Mutating a nanobody against a Botrimarina protein

The starting design was a nanobody of 113 residues, modelled with all three binding loops against a surface made mostly of loops on a carboxypeptidase regulatory-like domain-containing protein from Botrimarina. Every structure and binding outcome here was computed, not measured.

Target, possibly one domain of the protein: MLKKVALAAGALLVSVGAGCNQGPFNADVKGTVTLDGKPVPPGVVIFSAAGGGRNSSRGRIESDGKYFLVTRHNRGIDAGDYRVAVQVYEKGDPPGPGERAPANLPPLVPEKYLSVDTSGLEYTVEPGSNTIDIAMTSDGGN

Starting nanobody: QVQLQESGGGLVQPGGSLRLSCAASGTTFDIYLMGWYRQAPGKERELVASIYSSGNANYAESVEGRFTISRDNVKNTLYLQMNSLKPEDTAMYYCRDRASGSWGQGTQVTVSS

Backbone model:
């Protein structure tokens, strides 16, 4: 359980200076990723802090289009504003004997969504539990 | 998974037209991005046209203005209308579900006098 008093509290901070508390993240994000109203195939969502923070959070998109965010190997994310990218690519043919899998497979979503700088996807994460559904369109617009 | 079956290929004279069809079965309403590809003898398979479930389409430069890709989401069928055919359009034509990577078996198009 996050201790609200530990973050906002002036009450007894035990000994250590700022930053010594290794508490969990203060928010949780889950949701569904769609293109034209349909869940996308497996891939990755990326949340990058809009204010220039150093943290990025990622979520694996499952076969039903659902995801949840992980930061540095732990479920959760800090509350704040984020720019989002969605990276979903074709599944390549299986490699033949002695061959490597192909690289650089074509995307299954419009190219603008592959980068946080071009996607136009922005969301605010509140403290606590968040459901953030990411809806994309193939028409090049919103 | 998705099973794909092409039809509509054949022999046609230069300047002629053909309409290819691709019937999809299996998990058909989960098909997000479909494409037509072609492969001429001794050449690599190339994308000809692709279409999202929304109907938005993209074309290879070599066929733009002559070919039209379309889909019928009720019948789960992908089409390629090919007009003003040229000898260089001669190839085996394949339909593909780009999300699953599934291919059809192909249909031959031959443009010859």
């Amino acid at each position: 359980m996050l201790k609200k008093v530990a973050l906002a509290a002036g009450a007894l901070l035990v000994s250590v200076g700022a930053g010594c508390n290794q508490g969990p993240f203060n928010a949780d994000v889950k949701g569904t990723v769609t293109l034209d109203g349909k869940p996308v195939p497996p891939g990755v969502v990326i949340f990058s802090a809009a204010g220039g923070g150093r943290n990025s959070s990622r979520g694996r998109i499952e076969s039903d289009g659902k995801y949840f965010l992980v930061t540095r190997h732990n479920r959760g994310i800090d509350a704040g504003d984020y720019r989002v990218a969605v990276q979903v690519y074709e599944k390549g043919d299986p490699p033949g004997p002695g061959e490597r899998a192909p690289a650089n497979l074509p995307p299954l979503v419009p190219e603008k969504y592959l980068s946080v700088d071009t996607s136009g996807l922005e969301y605010t994460v509140e403290p606590g539990s968040n459901t953030i559904d990411i809806a994309m369109t193939s028409d090049g617009g919103n | 998974q998705v099973q794909l079956q092409e039809s509509g290929g054949g022999l046609v004279q230069p300047g002629g037209s053909l309409r290819l069809s691709c019937a999809a079965s299996g998990t058909t309403f989960d098909i997000y991005l479909m494409g037509w590809y072609r492969q001429a003898p001794g050449k690599e398979r190339e994308l000809v046209a692709s279409i999202y479930s929304s109907g938005n389409a993209n074309y290879a430069e070599s066929v733009e203005g002559r070919f039209t890709i379309s889909r019928d989401n009720v019948k789960n069928t992908l089409y390629l209308q090919m007009n003003s055919l040229k000898p260089e359009d001669t190839a085996m034509y394949y339909c593909r579900d780009r999300a699953s990577g599934s291919w059809g078996q192909g249909t031959q198009v031959t443009v010859s006098s």

Numbering runs sequentially along each chain, without an antibody scheme. In the binder's CDR1, Y32 lay against target K38, P39, V40 and P41 and hydrogen bonded to the P39 backbone, while L33 rested on target L108. In CDR2, Y52 touched target L35 and S138, S54 and N56 hydrogen bonded to that serine, and N56 also met target D139. In CDR3, R96 and R98 both formed salt bridges with target E90. This was the first lead. All mutations were in the binder, and each design was built on the current lead and compared with it.

The first design combined S53K and A99G and was far less likely to bind, by the model. S53 in CDR2 had only brushed target D36 and K38, and A99 in CDR3 had grazed target P41 and L108. The mutant could not be placed reliably. Lysine may have been repelled by K38, or glycine may have loosened CDR3, but the effects could not be separated.

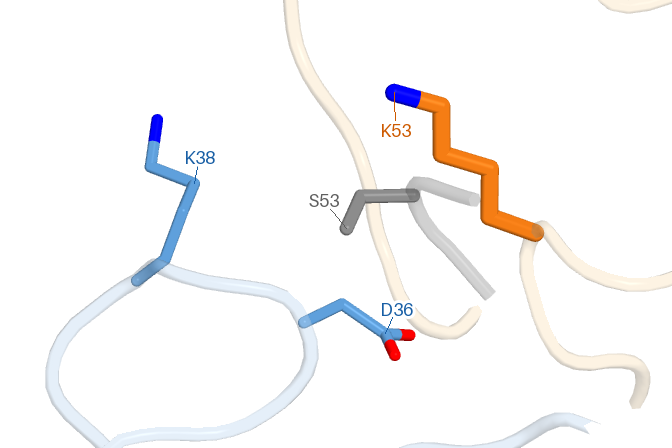
S53K beside target D36 and K38, with the old side chain in gray, the new one in orange and target residues in blue. Throughout, dashed lines are the polar contacts of just the one model drawn; a bond that most other predictions lack is treated as absent in the text.

With R98E, predicted affinity fell sharply. The arginine had both leaned on target E90 and paired with its charge. Glutamate would put one negative charge beside another, a plausible reason why no clear binding arrangement emerged.

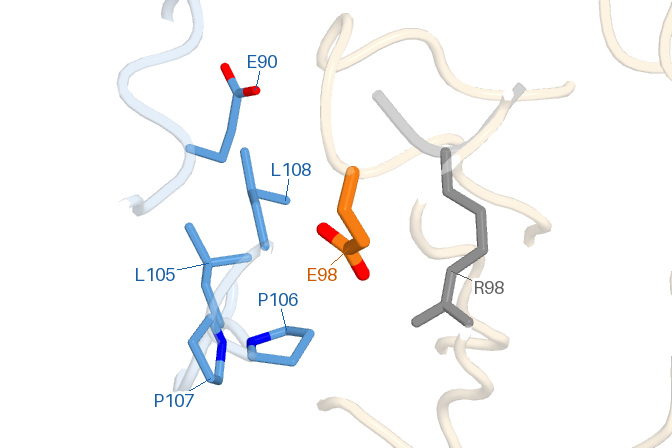
R98E with target E90 and L105 through L108.

R96Y was predicted to destabilize the complex greatly. It removed the other salt bridge to target E90 and left the binder's position uncertain. Tyrosine can donate a hydrogen bond, but its neutral, rigid ring probably made a poor substitute for a flexible, positive side chain.

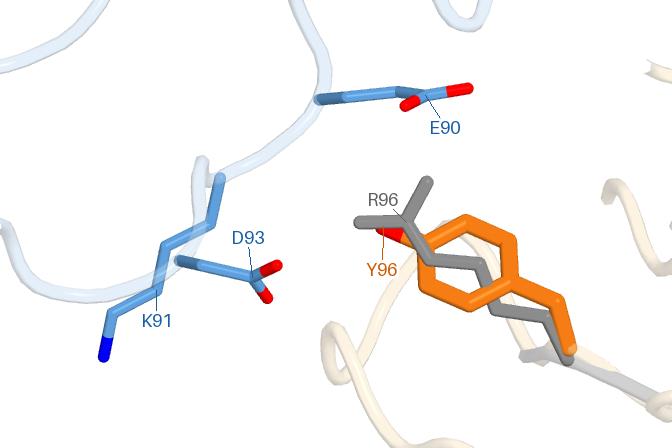
R96Y laid onto the lead's pose, near target E90, K91 and D93.

At the same position, R96E was expected to give a much weaker binder. An acid now stood where arginine had bridged to target E90, and no dependable pose was found. Attraction had presumably turned into repulsion.

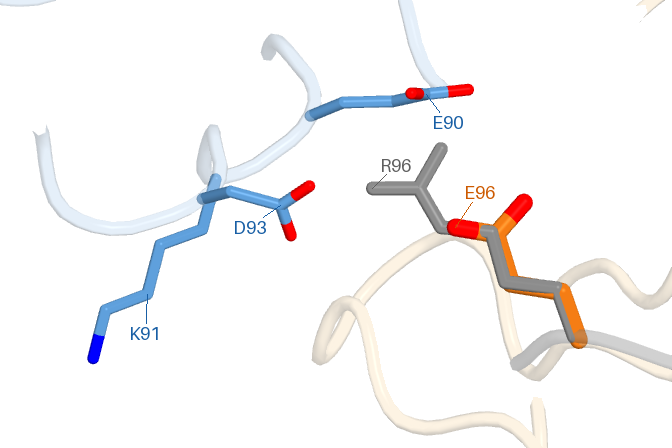
R96E overlaid on the lead's pose, with target E90, K91 and D93.

The next design paired Y52R with S54K, and predicted affinity dropped steeply. CDR2 lost both the ring that had lain on target L35 and S138 and the serine hydroxyl bonded to S138. The new contacts were unresolved. Long, charged side chains may have suited this partly nonpolar patch poorly, though neither mutation was tested alone.

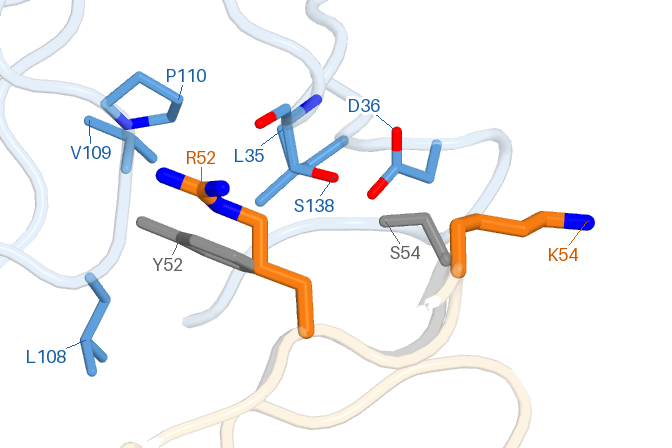
Y52R and S54K laid onto the lead's pose, near target L35, D36 and S138.

R98F was expected to reduce affinity. Phenylalanine could not keep the salt bridge to target E90, and the model did not settle on a placement. The penalty was smaller than for glutamate, consistent with losing an attraction without adding a repulsion.

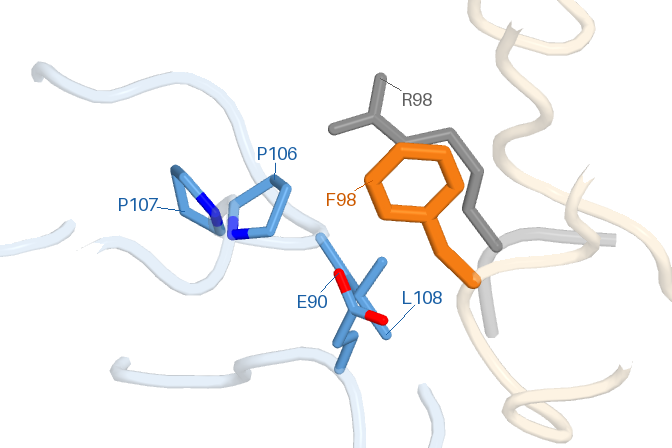
R98F beside target E90, P106, P107 and L108.

Together, Y52N and S53T made binding much less likely in the model. Asparagine offered far less surface than tyrosine to cover target L35, and threonine added a branch where serine had skimmed target D36 and K38. Losing the ring seemed a reasonable explanation, but with two mutations and no trustworthy structure it remained a guess.

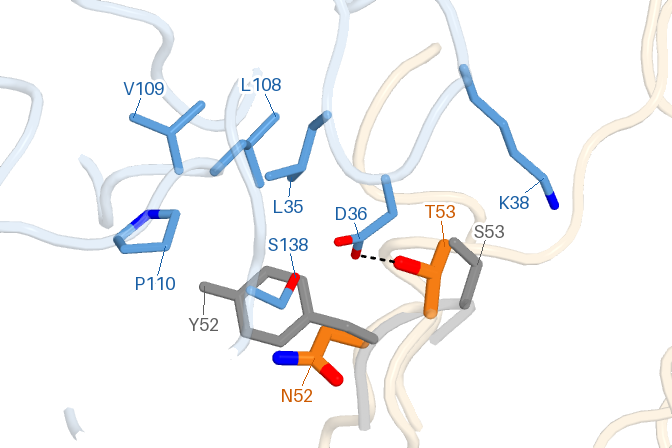
Y52N and S53T with target L35, D36, K38 and S138.

A design carrying Y32W and R98E was expected to be a far weaker binder. Tryptophan enlarged the ring that had lain along target K38 to P41, while glutamate again removed a bridge to target E90. No reliable interface emerged. Since R98E alone had been very damaging, this said little about tryptophan.

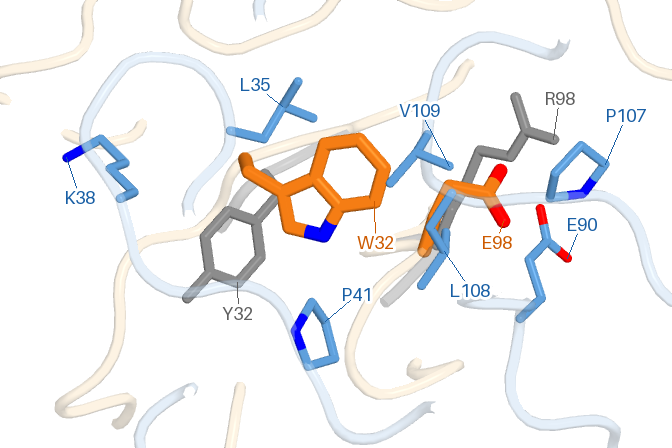
Y32W and R98E overlaid on the lead's pose, with target K38, P41, E90 and L108.

Predicted affinity fell with A57P. This CDR2 alanine had no lasting contact with the target, and the mutant's placement was doubtful, so contacts did not explain the result. Proline restricts the backbone and may have disturbed the neighbouring loop residues.

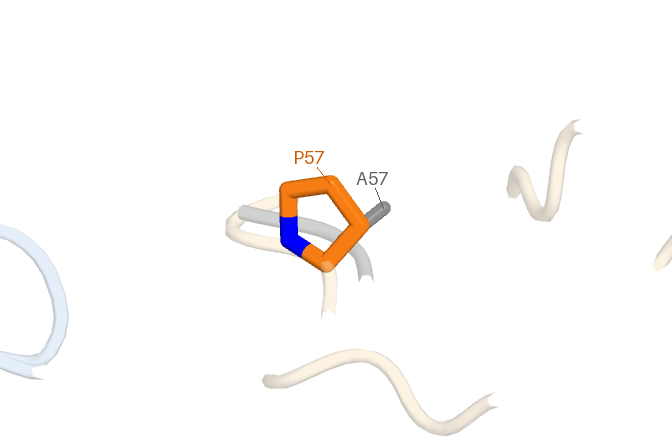
A57P, with no target residue close enough to be drawn.

Y52F was predicted to destabilize the complex. It kept the ring that had touched target L35 and S138 and removed only the hydroxyl, yet the binder no longer had a well-defined position. The hydroxyl therefore seemed to matter, perhaps by suiting the polar surroundings of S138, although it had shown no hydrogen bond to the target. The starting design remained the current lead.

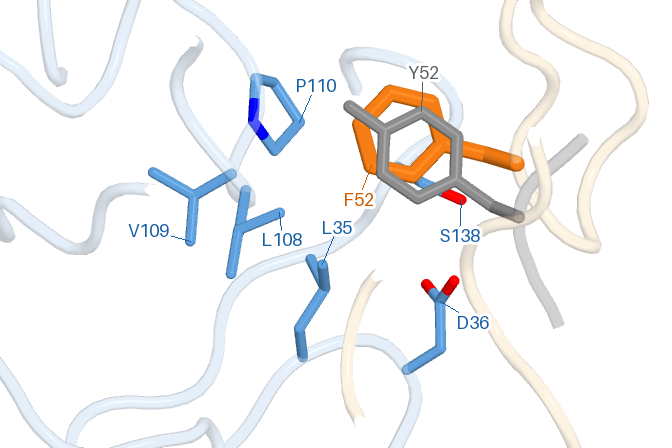
Y52F among target L35, D36, P110 and S138.

R96K was expected to enhance affinity, and this design became the current lead. Lysine kept the salt bridge to target E90, which tyrosine and glutamate could not make. Elsewhere, binder Y32 gave up its contact and hydrogen bond with target P39, settled against target L35 and L108, and bonded to the L108 backbone. The shorter positive side chain may have let the binder seat differently while preserving the charge pair.

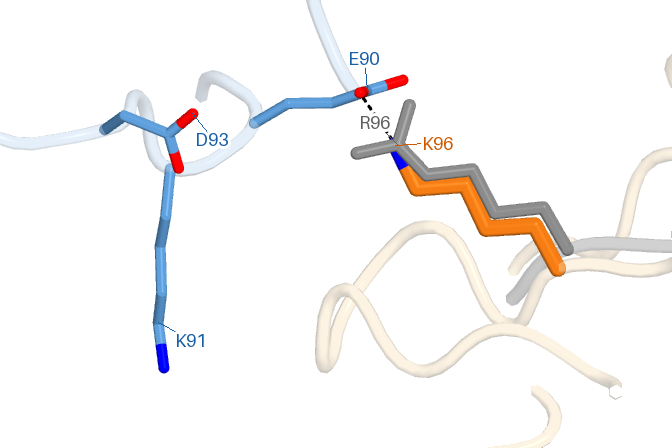
R96K beside target E90, K91 and D93.

When Y32I and A99V were added, predicted affinity rose, and both were carried forward with K96. I32 kept contact with target L35 and V40 but lost the tyrosine's contacts with target P41 and L108, including the backbone hydrogen bond. V99 now pressed against P41, which alanine had only grazed. The two branched, nonpolar side chains may have shared this hydrophobic patch more effectively, though neither could be credited alone.

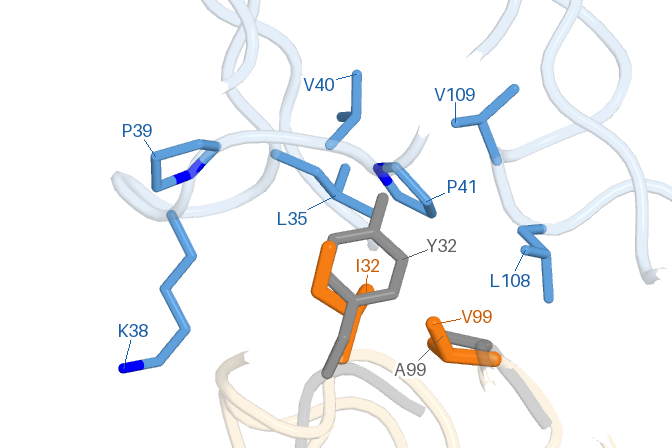
Y32I and A99V with target L35, V40, P41 and L108.

The combination of F29L and N56L was far less likely to bind, by the model. F29 in CDR1 had made no persistent target contact, whereas N56 in the current lead rested against target S138. The mutant's arrangement was uncertain. Leucine may have fitted poorly beside that polar serine, or the loss of phenylalanine may have altered the shape of CDR1.

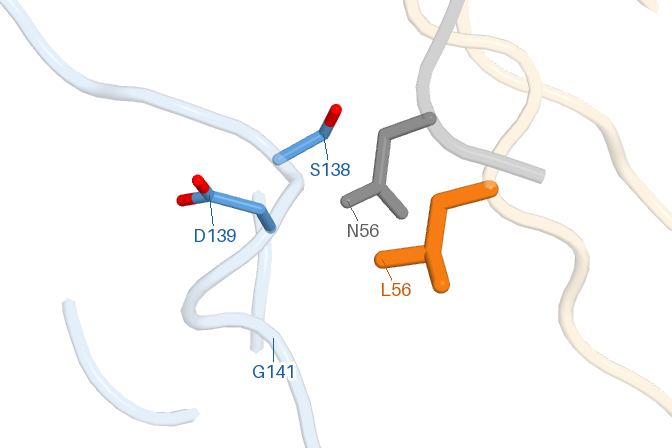
N56L near target S138, D139 and G141.

I32V was expected to reduce affinity greatly. Isoleucine had reached target L35 and V40, and with valine no convincing pose remained. Valine is also branched and nonpolar but has one carbon fewer, suggesting that this position needed reach as well as hydrophobic character.

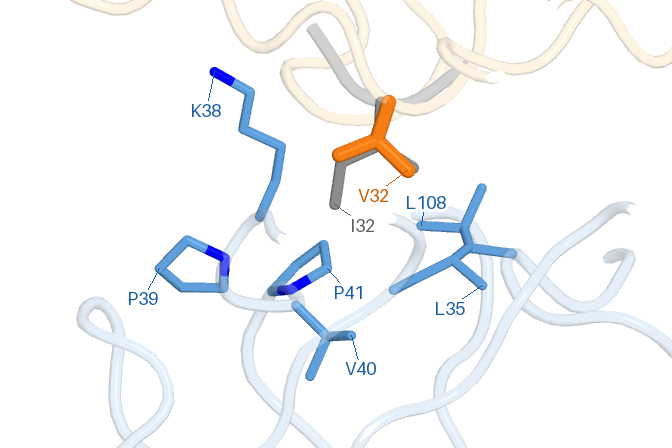
I32V with target L35, K38, V40 and P41.

With R98V, the design was expected to be a much weaker binder. Valine had neither the charge nor the length with which arginine had engaged target E90, and the interface could not be resolved. Acidic, aromatic and small nonpolar replacements had now all fared worse, pointing to a need for a long, positive side chain.

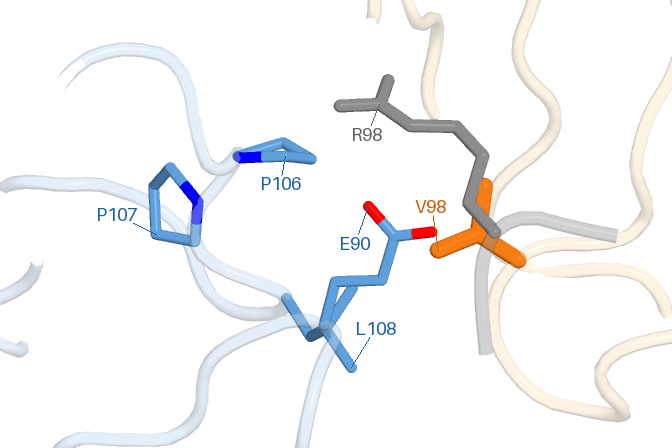
R98V beside target E90, P106, P107 and L108.

L33Y lowered predicted affinity. Tyrosine kept leucine's contact with target L108 and also reached target P41, but the binder shifted. Binder Y37 gained a hydrogen bond to target E90, while K96 and the backbone of R98 bonded to the backbone of target K91. Meanwhile, a salt bridge that binder D30 made with target K38 in the current lead was lost, and R98 no longer lay against E90. The larger ring may have forced a less favorable seating, for which the new hydrogen bonds did not compensate.

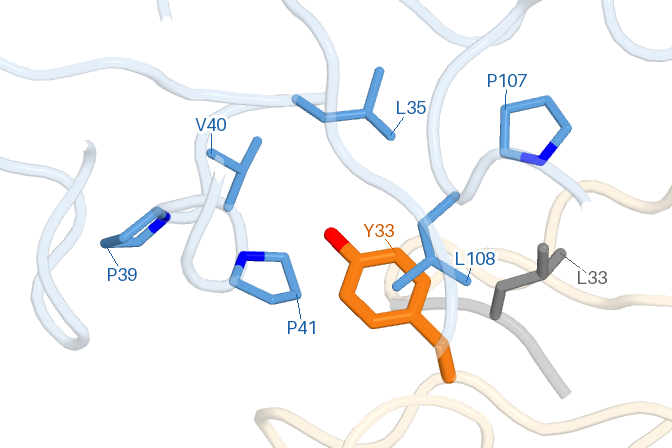
L33Y among target L35, P41, P107 and L108.

F29H with S54Y was predicted to destabilize the complex severely. F29 had no stable contact to lose, but S54 had nestled against target D36 and hydrogen bonded to both D36 and S138. A bulky tyrosine probably could not put its hydroxyl in the same place. The mutant lacked a reliable placement, however, and histidine may also have contributed.

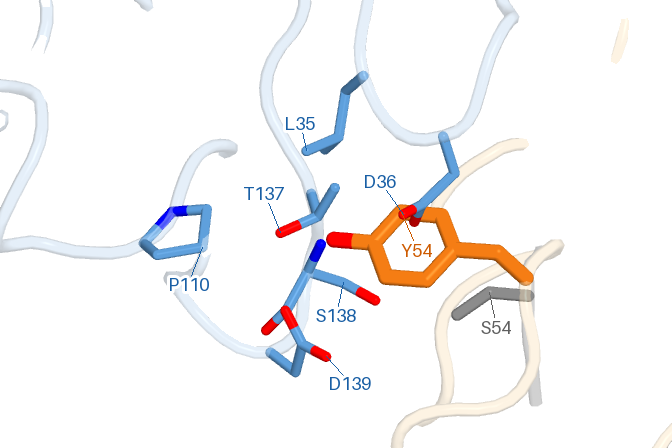
S54Y laid onto the lead's pose, near target D36, T137, S138 and D139.

With N56T, the design was more likely to bind, by the model, and became the current lead. In the preceding lead, asparagine had touched target S138 without a hydrogen bond. Threonine kept the contact and added such a bond, presumably because its shorter side chain held a hydroxyl at a suitable distance.

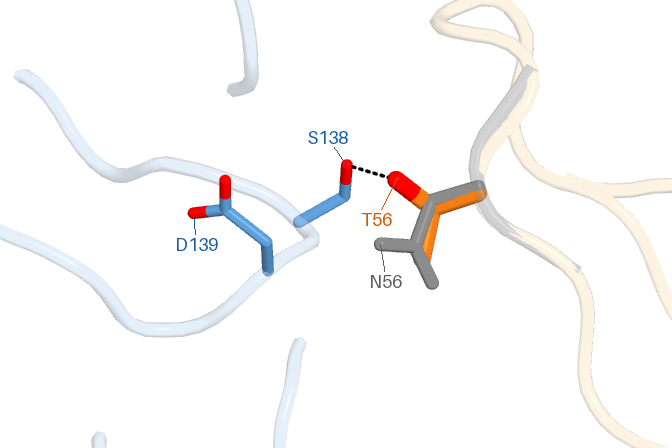
N56T beside target S138 and D139.

This design was the best overall, carrying Y32I, N56T, R96K and A99V. It was expected to be a much stronger binder than the starting design, although its interface was predicted with only moderate confidence.

Final nanobody: QVQLQESGGGLVQPGGSLRLSCAASGTTFDIILMGWYRQAPGKERELVASIYSSGTANYAESVEGRFTISRDNVKNTLYLQMNSLKPEDTAMYYCKDRVSGSWGQGTQVTVSS

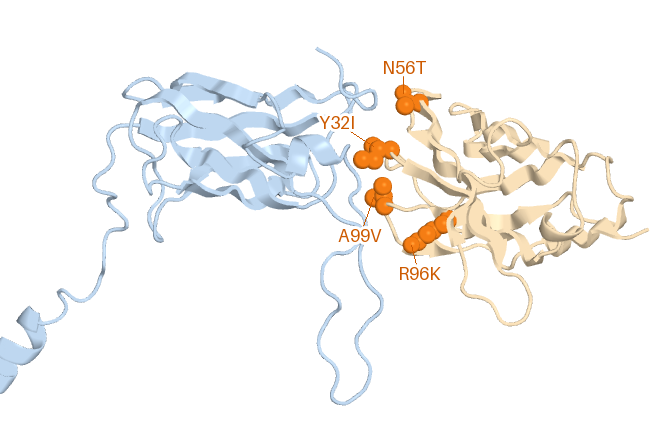
The whole final complex, with the target in pale blue, the binder in pale orange and the side chains changed by Y32I, N56T, R96K and A99V as orange spheres.

The predictions favored a binder that matched three kinds of surface. Target E90 called for positive side chains at binder positions 96 and 98, with lysine preferred at 96 and arginine the best of those tried at 98. The nonpolar surface around target P41 and L108 suited binder I32, L33 and V99. In the final model I32 lay against target K38 and P41, with binder S53 also touching K38 and D30 pairing with its charge. Around target D36 and S138, the favored side chains were the small, hydroxyl-bearing S54 and T56, while Y52 spanned target L35 and S138.

The predictions argued against removing or reversing either positive charge facing target E90, shortening binder I32 to valine, enlarging L33 to tyrosine, dropping the hydroxyl of Y52 or placing proline at 57. Long or bulky residues at 54 and leucine at 56 also appeared unfavorable, but they were tried only alongside other mutations, so that advice was less certain.